# Changes to a minibinder against stress-induced phosphoprotein 1

The target is stress-induced phosphoprotein 1 from Endopterygota, a co-chaperone of Hsp70 and Hsp90. The sequence used here may cover just one domain.

Target sequence: METAKMINLLKEKGNVALGSENYSEAIDIYTKAIQLDDKNHVLYSNRSAAYVKAGKYEEALQDANKTIELNPTWVKGYSRKGTALSFMQKYTEAISAYSDGK

Starting design, a minibinder of 71 residues: MAKKELTAADEIAYDGFTEEDFDDILRSAGGVSPERLAEFRRRAREIKKTKPKHEQPFAIFALLDEFLPVD

The site is mostly helical. One part offers aromatic and aliphatic side chains, target F87, Y91, I95 and Y98, which meet the binder's fourth helix and its residues L6, F17 and I25. Binder helix 1 lies against target T92, and helix 2 reaches target K102 and V75. A more polar region, including target K11, N46, K76 and R80, receives the binder's C-terminal tail.

All the structures and effects described here are computed predictions, with no experimental test behind them. Each variant is made from the current lead and compared with it, beginning with the starting design.

## L68→I

Binder L68 sits in the tail, where its backbone hydrogen bonds to target R80. Changing it to isoleucine is predicted to be helpful, and the variant becomes the current lead.

I68 rests against target K76, and the bond to R80 is no longer seen. Isoleucine branches closer to the backbone than leucine, which may suit the aliphatic stem of that lysine and favor an extended tail.

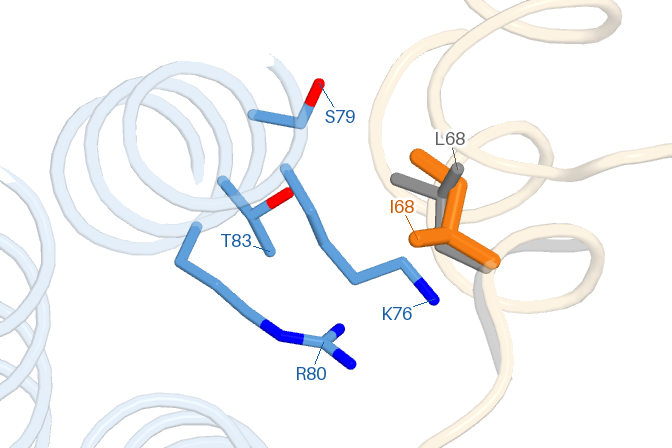
L68→I beside target K76, S79, R80 and T83, with the old side chain in gray, the new one in orange and target residues in blue. These views use one predicted model apiece and draw its polar contacts as dashes; the discussion ignores those that don't recur across predictions.

## A9→T + D10→P + D65→E

In binder helix 1, A9 and D10 hydrogen bond to target T92, and D10 also touches Y91. D65, in helix 4, lies against target T83 and F87. The variant scores far below the current lead.

E65 forms a salt bridge with target R80 and a hydrogen bond to T83, but binder T9 and P10 make no lasting contact, and L6 and A13 lose theirs. Proline lacks both an amide hydrogen and aspartate's carboxylate, so it plausibly unseats helix 1, though its effect is not isolated.

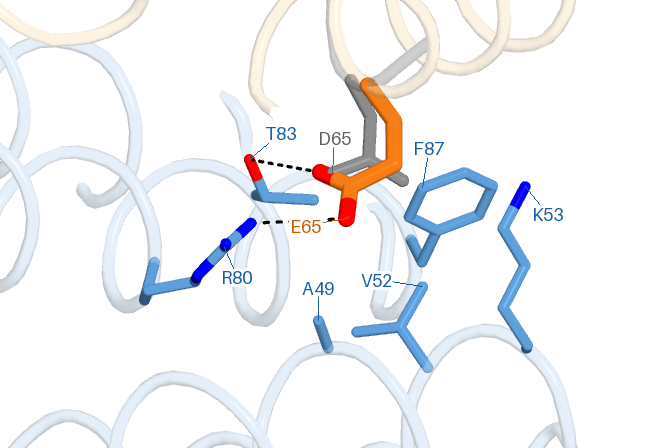
D65→E with target K53, R80, T83 and F87.

## A9→E + A13→Y + F58→W

In the current lead, the A9 backbone bonds to target T92, A13 touches target T92 and I95, and F58 in helix 4 meets target F87 and Q89. Predicted affinity is much lower with these changes.

Neither E9 nor Y13 holds a contact, W58 only grazes target Y91, and binder L6 and D10 come away from Y91. One or both larger rings may be too bulky for the space available.

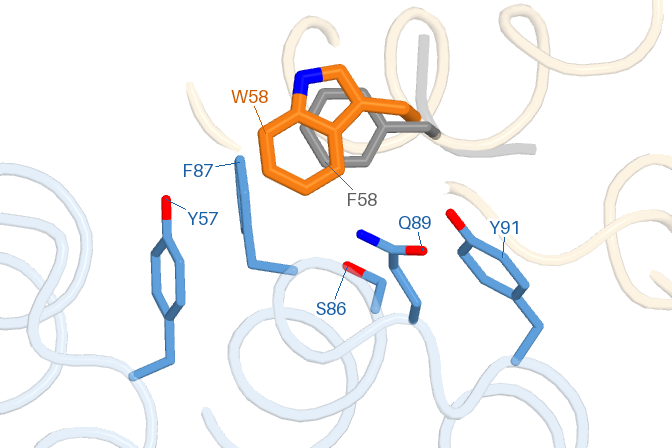
F58→W with target S86, F87, Q89 and Y91.

## D24→K

Binder D24, in helix 2, only brushes target K102. Reversing its charge is predicted to be harmless but brings no gain, so D24 stays. K24 makes the same marginal contact, which suggests that this position is too peripheral for its charge to matter much.

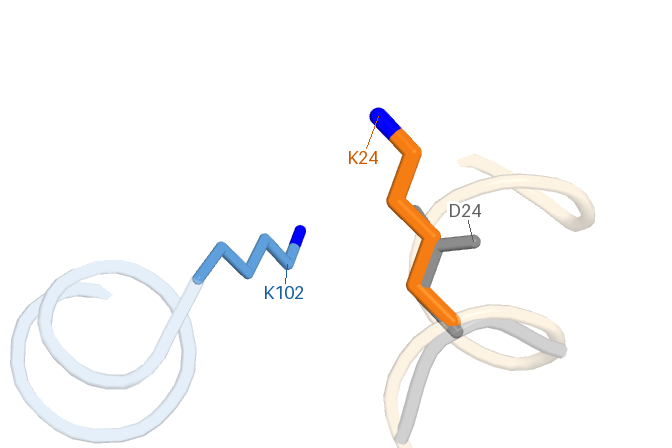
D24→K with target K102.

## A2→N + K4→R + L64→M

A2 and K4, in the binder's N-terminal loop, scarcely reach target Q89, while L64 in helix 4 rests on target Y98. Together the changes are predicted to be harmful.

N2 remains marginal, R4 settles against Q89 and hydrogen bonds to its backbone, and M64 still meets Y98. The contacts do not explain the decline, though methionine's greater flexibility could carry a cost.

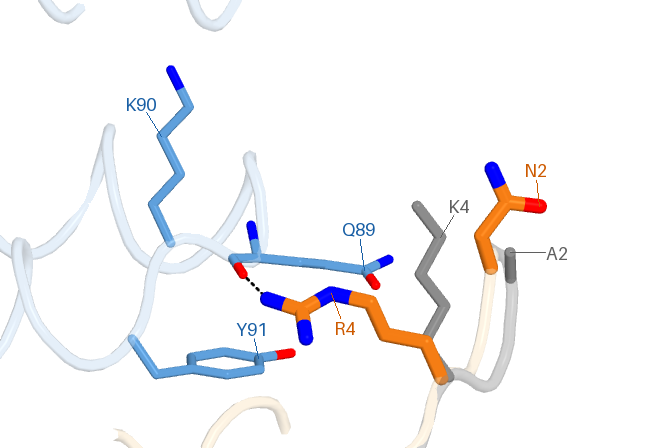
K4→R and A2→N with target Q89, K90 and Y91.

## A2→S + F17→W + L64→Y

Binder A2 grazes target Q89. F17, in the loop after helix 1, covers target I95 and Y98, and binder L64 also touches Y98. This combination scores far below the current lead.

S2 stays peripheral, W17 extends its reach to target S99 and K102, and Y64 adds a hydrogen bond to target S79. Added contacts alone cannot account for the loss; the larger rings may strain the fit around Y98.

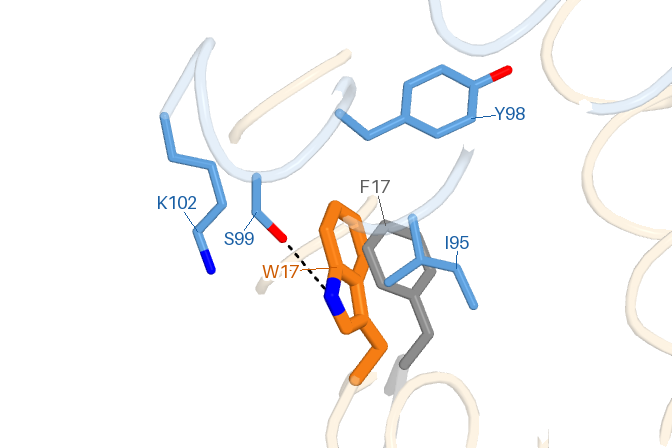
F17→W with target I95, Y98, S99 and K102.

## A62→N

A62, in binder helix 4, sits against target F87. With asparagine here, predicted affinity is lower. N62 still touches the ring, so the likely cost is chemical: a polar amide gives up some water against a nonpolar surface and gains no hydrogen bond to the target in return.

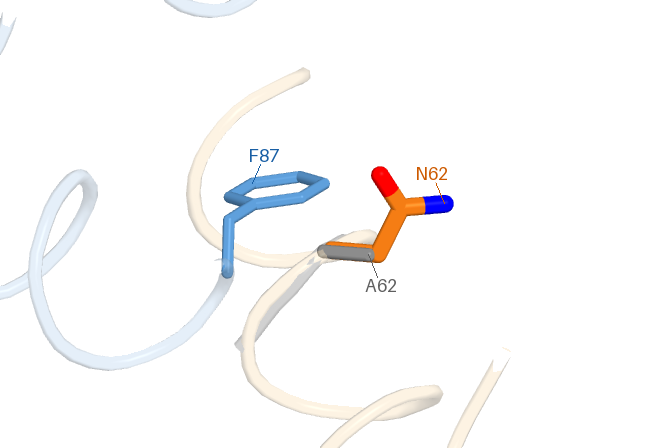
A62→N with target F87.

## L6→K + A62→L + D65→F

Binder L6, in the N-terminal loop, leans on target Y91. A62 and D65 both meet target F87, and D65 also meets target T83. The set is predicted to be very harmful.

L62 keeps its contact and F65 spreads onto target A49, V52 and K53. However, K6 leaves Y91, and binder A9 and D10 lose their backbone bonds to target T92. Replacing leucine with a charged residue may loosen the N-terminal region, or the added bulk on helix 4 may displace it.

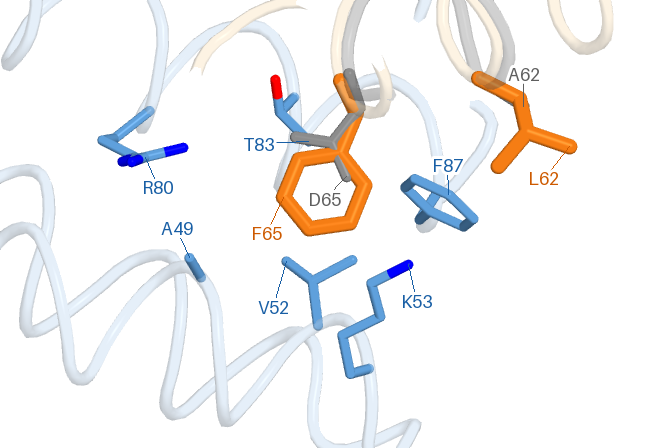
D65→F and A62→L with target A49, V52, K53, T83 and F87.

## D24→Q + F58→W + F61→N

Binder D24 skims target K102, F58 touches target F87 and Q89, and F61 in helix 4 nestles among target S86, I95 and Y98. Predicted affinity falls far below that of the current lead.

Q24 has no stable partner and W58 keeps only F87. N61 touches S86 and hydrogen bonds to Y98 but no longer reaches I95. Removing a central hydrophobic ring is a likely cause, although W58 may contribute.

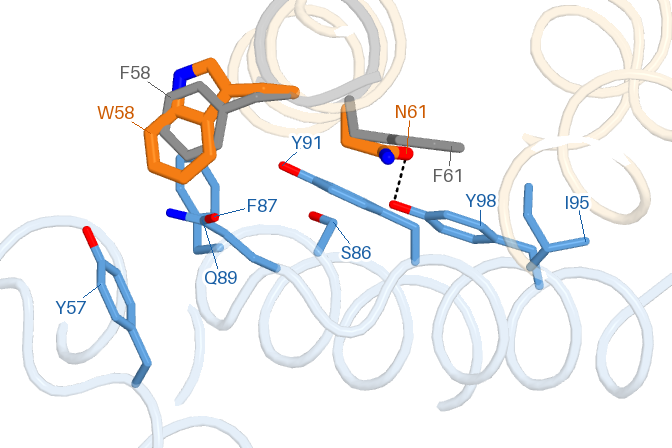
F61→N and F58→W with target S86, F87, Q89, I95 and Y98.

## A13→E

The methyl group of binder A13, in helix 1, lies against target T92 and I95. The glutamate variant scores far below the current lead.

E13 finds no steady partner, and binder L6, A9 and D10 lose contacts with target Y91 and T92. A long, charged side chain probably cannot fit where the helix approaches so closely. A need for small size would also fit the earlier variant containing Y13.

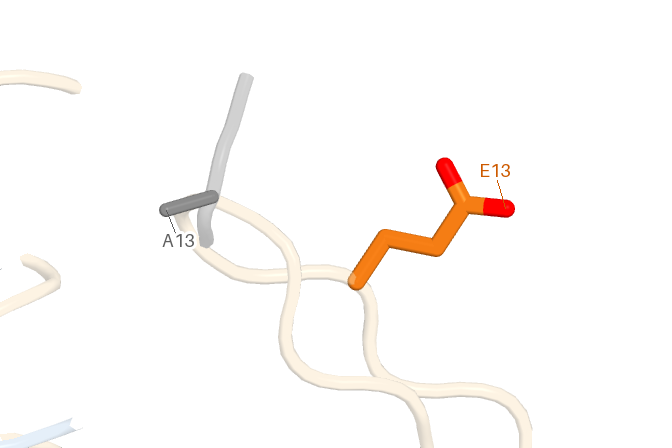
A13→E, with the old binder laid onto the new pose and no target residue close enough to draw.

## A9→N + D21→E + P57→W

The binder's A9 backbone bonds to target T92, D21 in helix 2 forms a salt bridge with target K102, and P57 in helix 4 touches target Y91. These changes are predicted to be strongly harmful.

W57 reaches both Y91 and target I95, but N9 disengages, binder D10 loses bonds to T92, and binder A13 leaves I95. E21 only grazes K102, which pairs with binder D24 instead. The tryptophan may crowd helix 1 off the target, though the three effects cannot be separated.

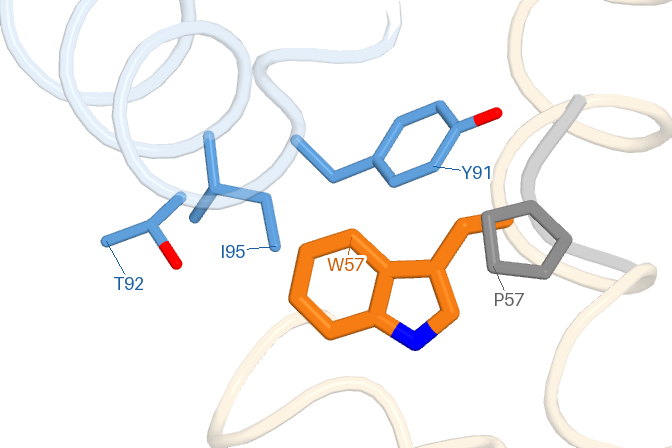
P57→W with target Y91, T92 and I95.

## K4→R + F58→Q + L64→K

Binder K4 lightly touches target Q89, F58 lies on target F87 and Q89, and L64 rests on target Y98. Predicted affinity is much lower for this variant.

R4 remains marginal. Q58 trades the ring's packing for a hydrogen bond to target Y91, while K64 keeps Y98 and bonds to target S79 and T83. The new bonds probably do not repay the loss of hydrophobic packing and the partial burial of a charge.

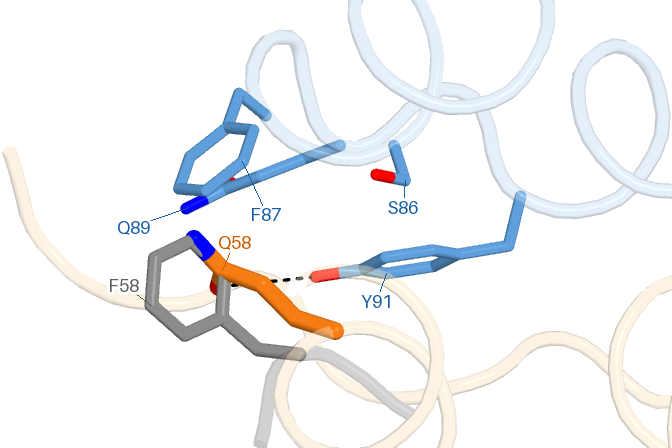
F58→Q with target S86, F87, Q89 and Y91.

## F17→G

Binder F17 reaches from its loop onto target I95 and Y98. Glycine here is predicted to be very harmful.

G17 makes no lasting contact, and binder A9, D10 and A13 lose interactions with target T92. The ring appears both to cover a hydrophobic patch and to help position helix 1, and glycine's flexibility may add to the loss.

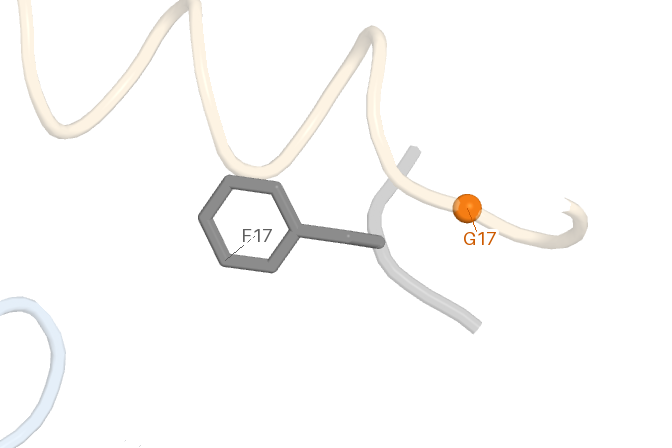
F17→G, with the old binder overlaid on the new pose and no target residue near enough to show.

## F17→K

The same binder ring, lying on target I95 and Y98, now changes to lysine. The variant scores far below the current lead.

K17 keeps I95 and hydrogen bonds to target S99, but it loses Y98 and brings a positive charge near target K102. A flexible chain seems a poor substitute for the ring, and repulsion probably adds to the cost.

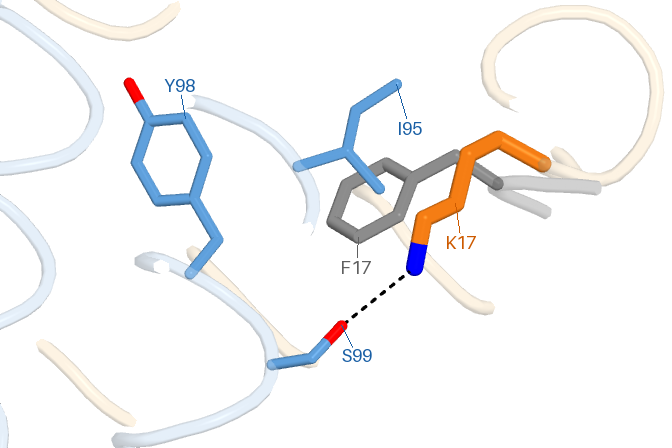
F17→K with target I95, Y98 and S99.

## A9→E + A29→V + F58→Y

Binder A9 bonds through its backbone to target T92. A29, in helix 2, touches target K76 and makes a backbone hydrogen bond to it, and F58 meets target F87 and Q89. The variant scores above the current lead and replaces it, carrying all three changes forward.

E9 keeps the backbone bond and adds packing against T92. V29 touches K76 without the hydrogen bond, Y58 retains both partners, and binder A13 loses target I95. The gain may come from E9's extra packing or from tyrosine offering a similar ring with a polar tip. E9 also appears in the poorly scoring variant with Y13 and W58, which points to those rings as the trouble there.

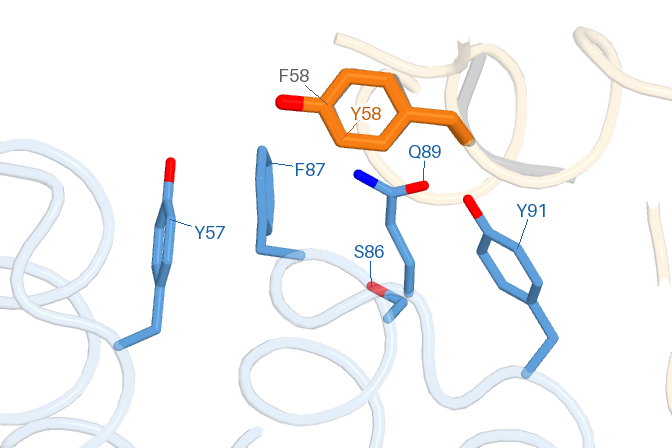
F58→Y with target S86, F87, Q89 and Y91.

## V29→A

Binder V29 rests against target K76. Returning it to alanine leaves predicted affinity about the same, and the current lead keeps valine.

A29 touches K76 and regains its backbone hydrogen bond. Either residue appears to serve, so the preceding gain probably comes from E9, Y58 or both.

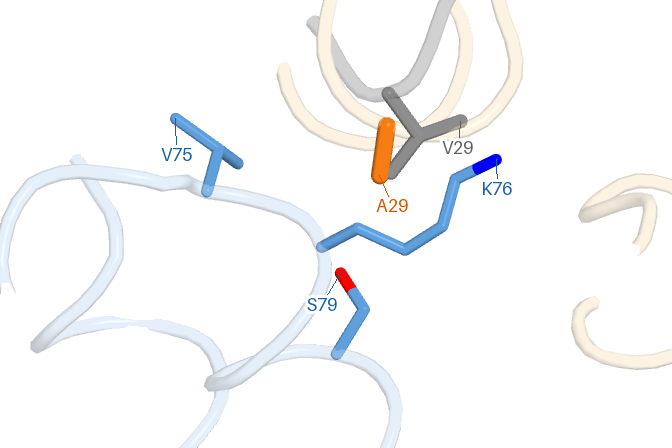
V29→A with target V75, K76 and S79.

## S28→L

S28, in binder helix 2, touches target V75. Leucine scores about level with the current lead and is not carried forward. L28 keeps V75 and also reaches target K102, but this extra contact may be too exposed to add much.

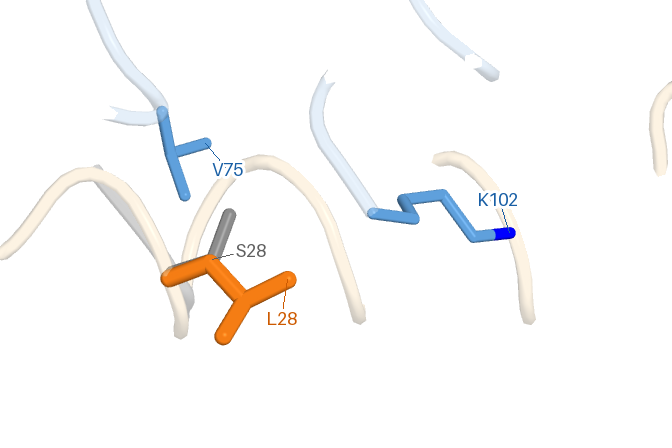
S28→L with target V75 and K102.

## I25→V

Binder I25, also in helix 2, lies against target Y98. Shortening it to valine is predicted to be harmless, without improving the design, so I25 stays. V25 still meets Y98, suggesting that either branched hydrophobic residue supplies enough surface.

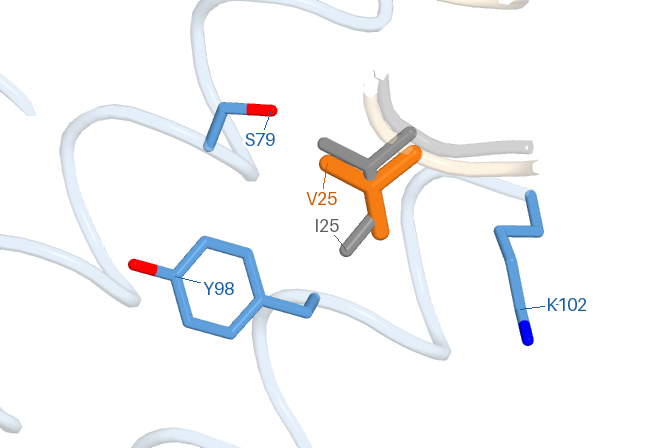
I25→V with target S79, Y98 and K102.

## D21→G

Binder D21 forms a salt bridge from helix 2 to target K102. Predicted affinity is lower with glycine, and the aspartate is retained.

G21 has no persistent contact with the target. Losing the charge pair is the simplest explanation, although glycine may also destabilize the helix.

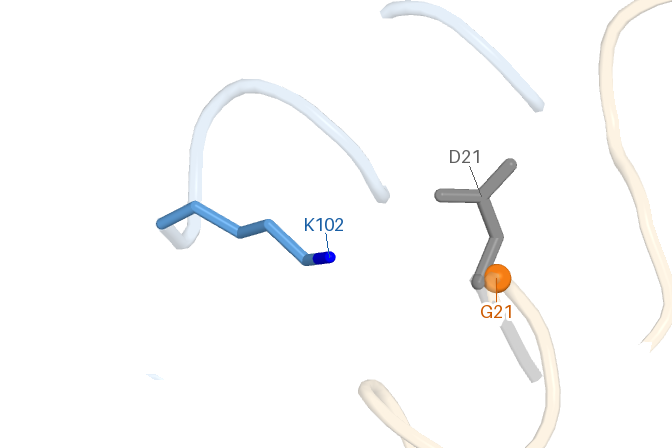
D21→G with target K102.

## The final design and what the target wants

The best design overall carries A9→E + A29→V + F58→Y + L68→I. It scores above the starting design, and its interface is predicted with confidence.

Final sequence: MAKKELTAEDEIAYDGFTEEDFDDILRSVGGVSPERLAEFRRRAREIKKTKPKHEQPYAIFALLDEFIPVD

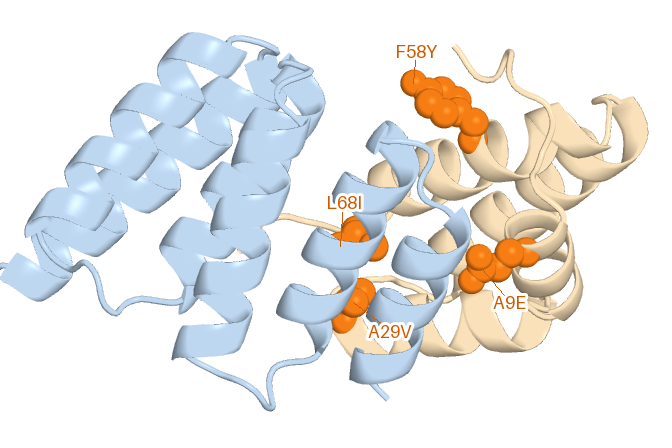
The whole final complex, with the target in pale blue, the binder in pale orange and side chains that differ from the start as orange spheres.

The predictions favor a closely fitted hydrophobic surface over target F87, Y91, I95 and Y98. Single changes support phenylalanine at binder position 17 and alanine at 13 and 62. Combined changes suggest, less firmly, keeping binder L6, P57, F61 and L64, with tyrosine or phenylalanine at 58.

Around this core, the favored designs hold binder helix 1 on target T92 through D10 and the backbone of residue 9, and pair binder D21 with target K102. In the tail, isoleucine is preferred to leucine at 68, against target K76. Binder P69, V70 and D71 engage the polar region, but no variant tests them. Binder positions 24, 25, 28 and 29 tolerate the single changes tried.

The predictions argue against glycine or lysine at binder position 17, bulk or charge at 13, a polar amide at 62, and glycine at 21. Larger rings and extra hydrogen bonds in the core also call for caution: several variants gain such contacts and still score far lower, some while losing the hold of helix 1 on the target.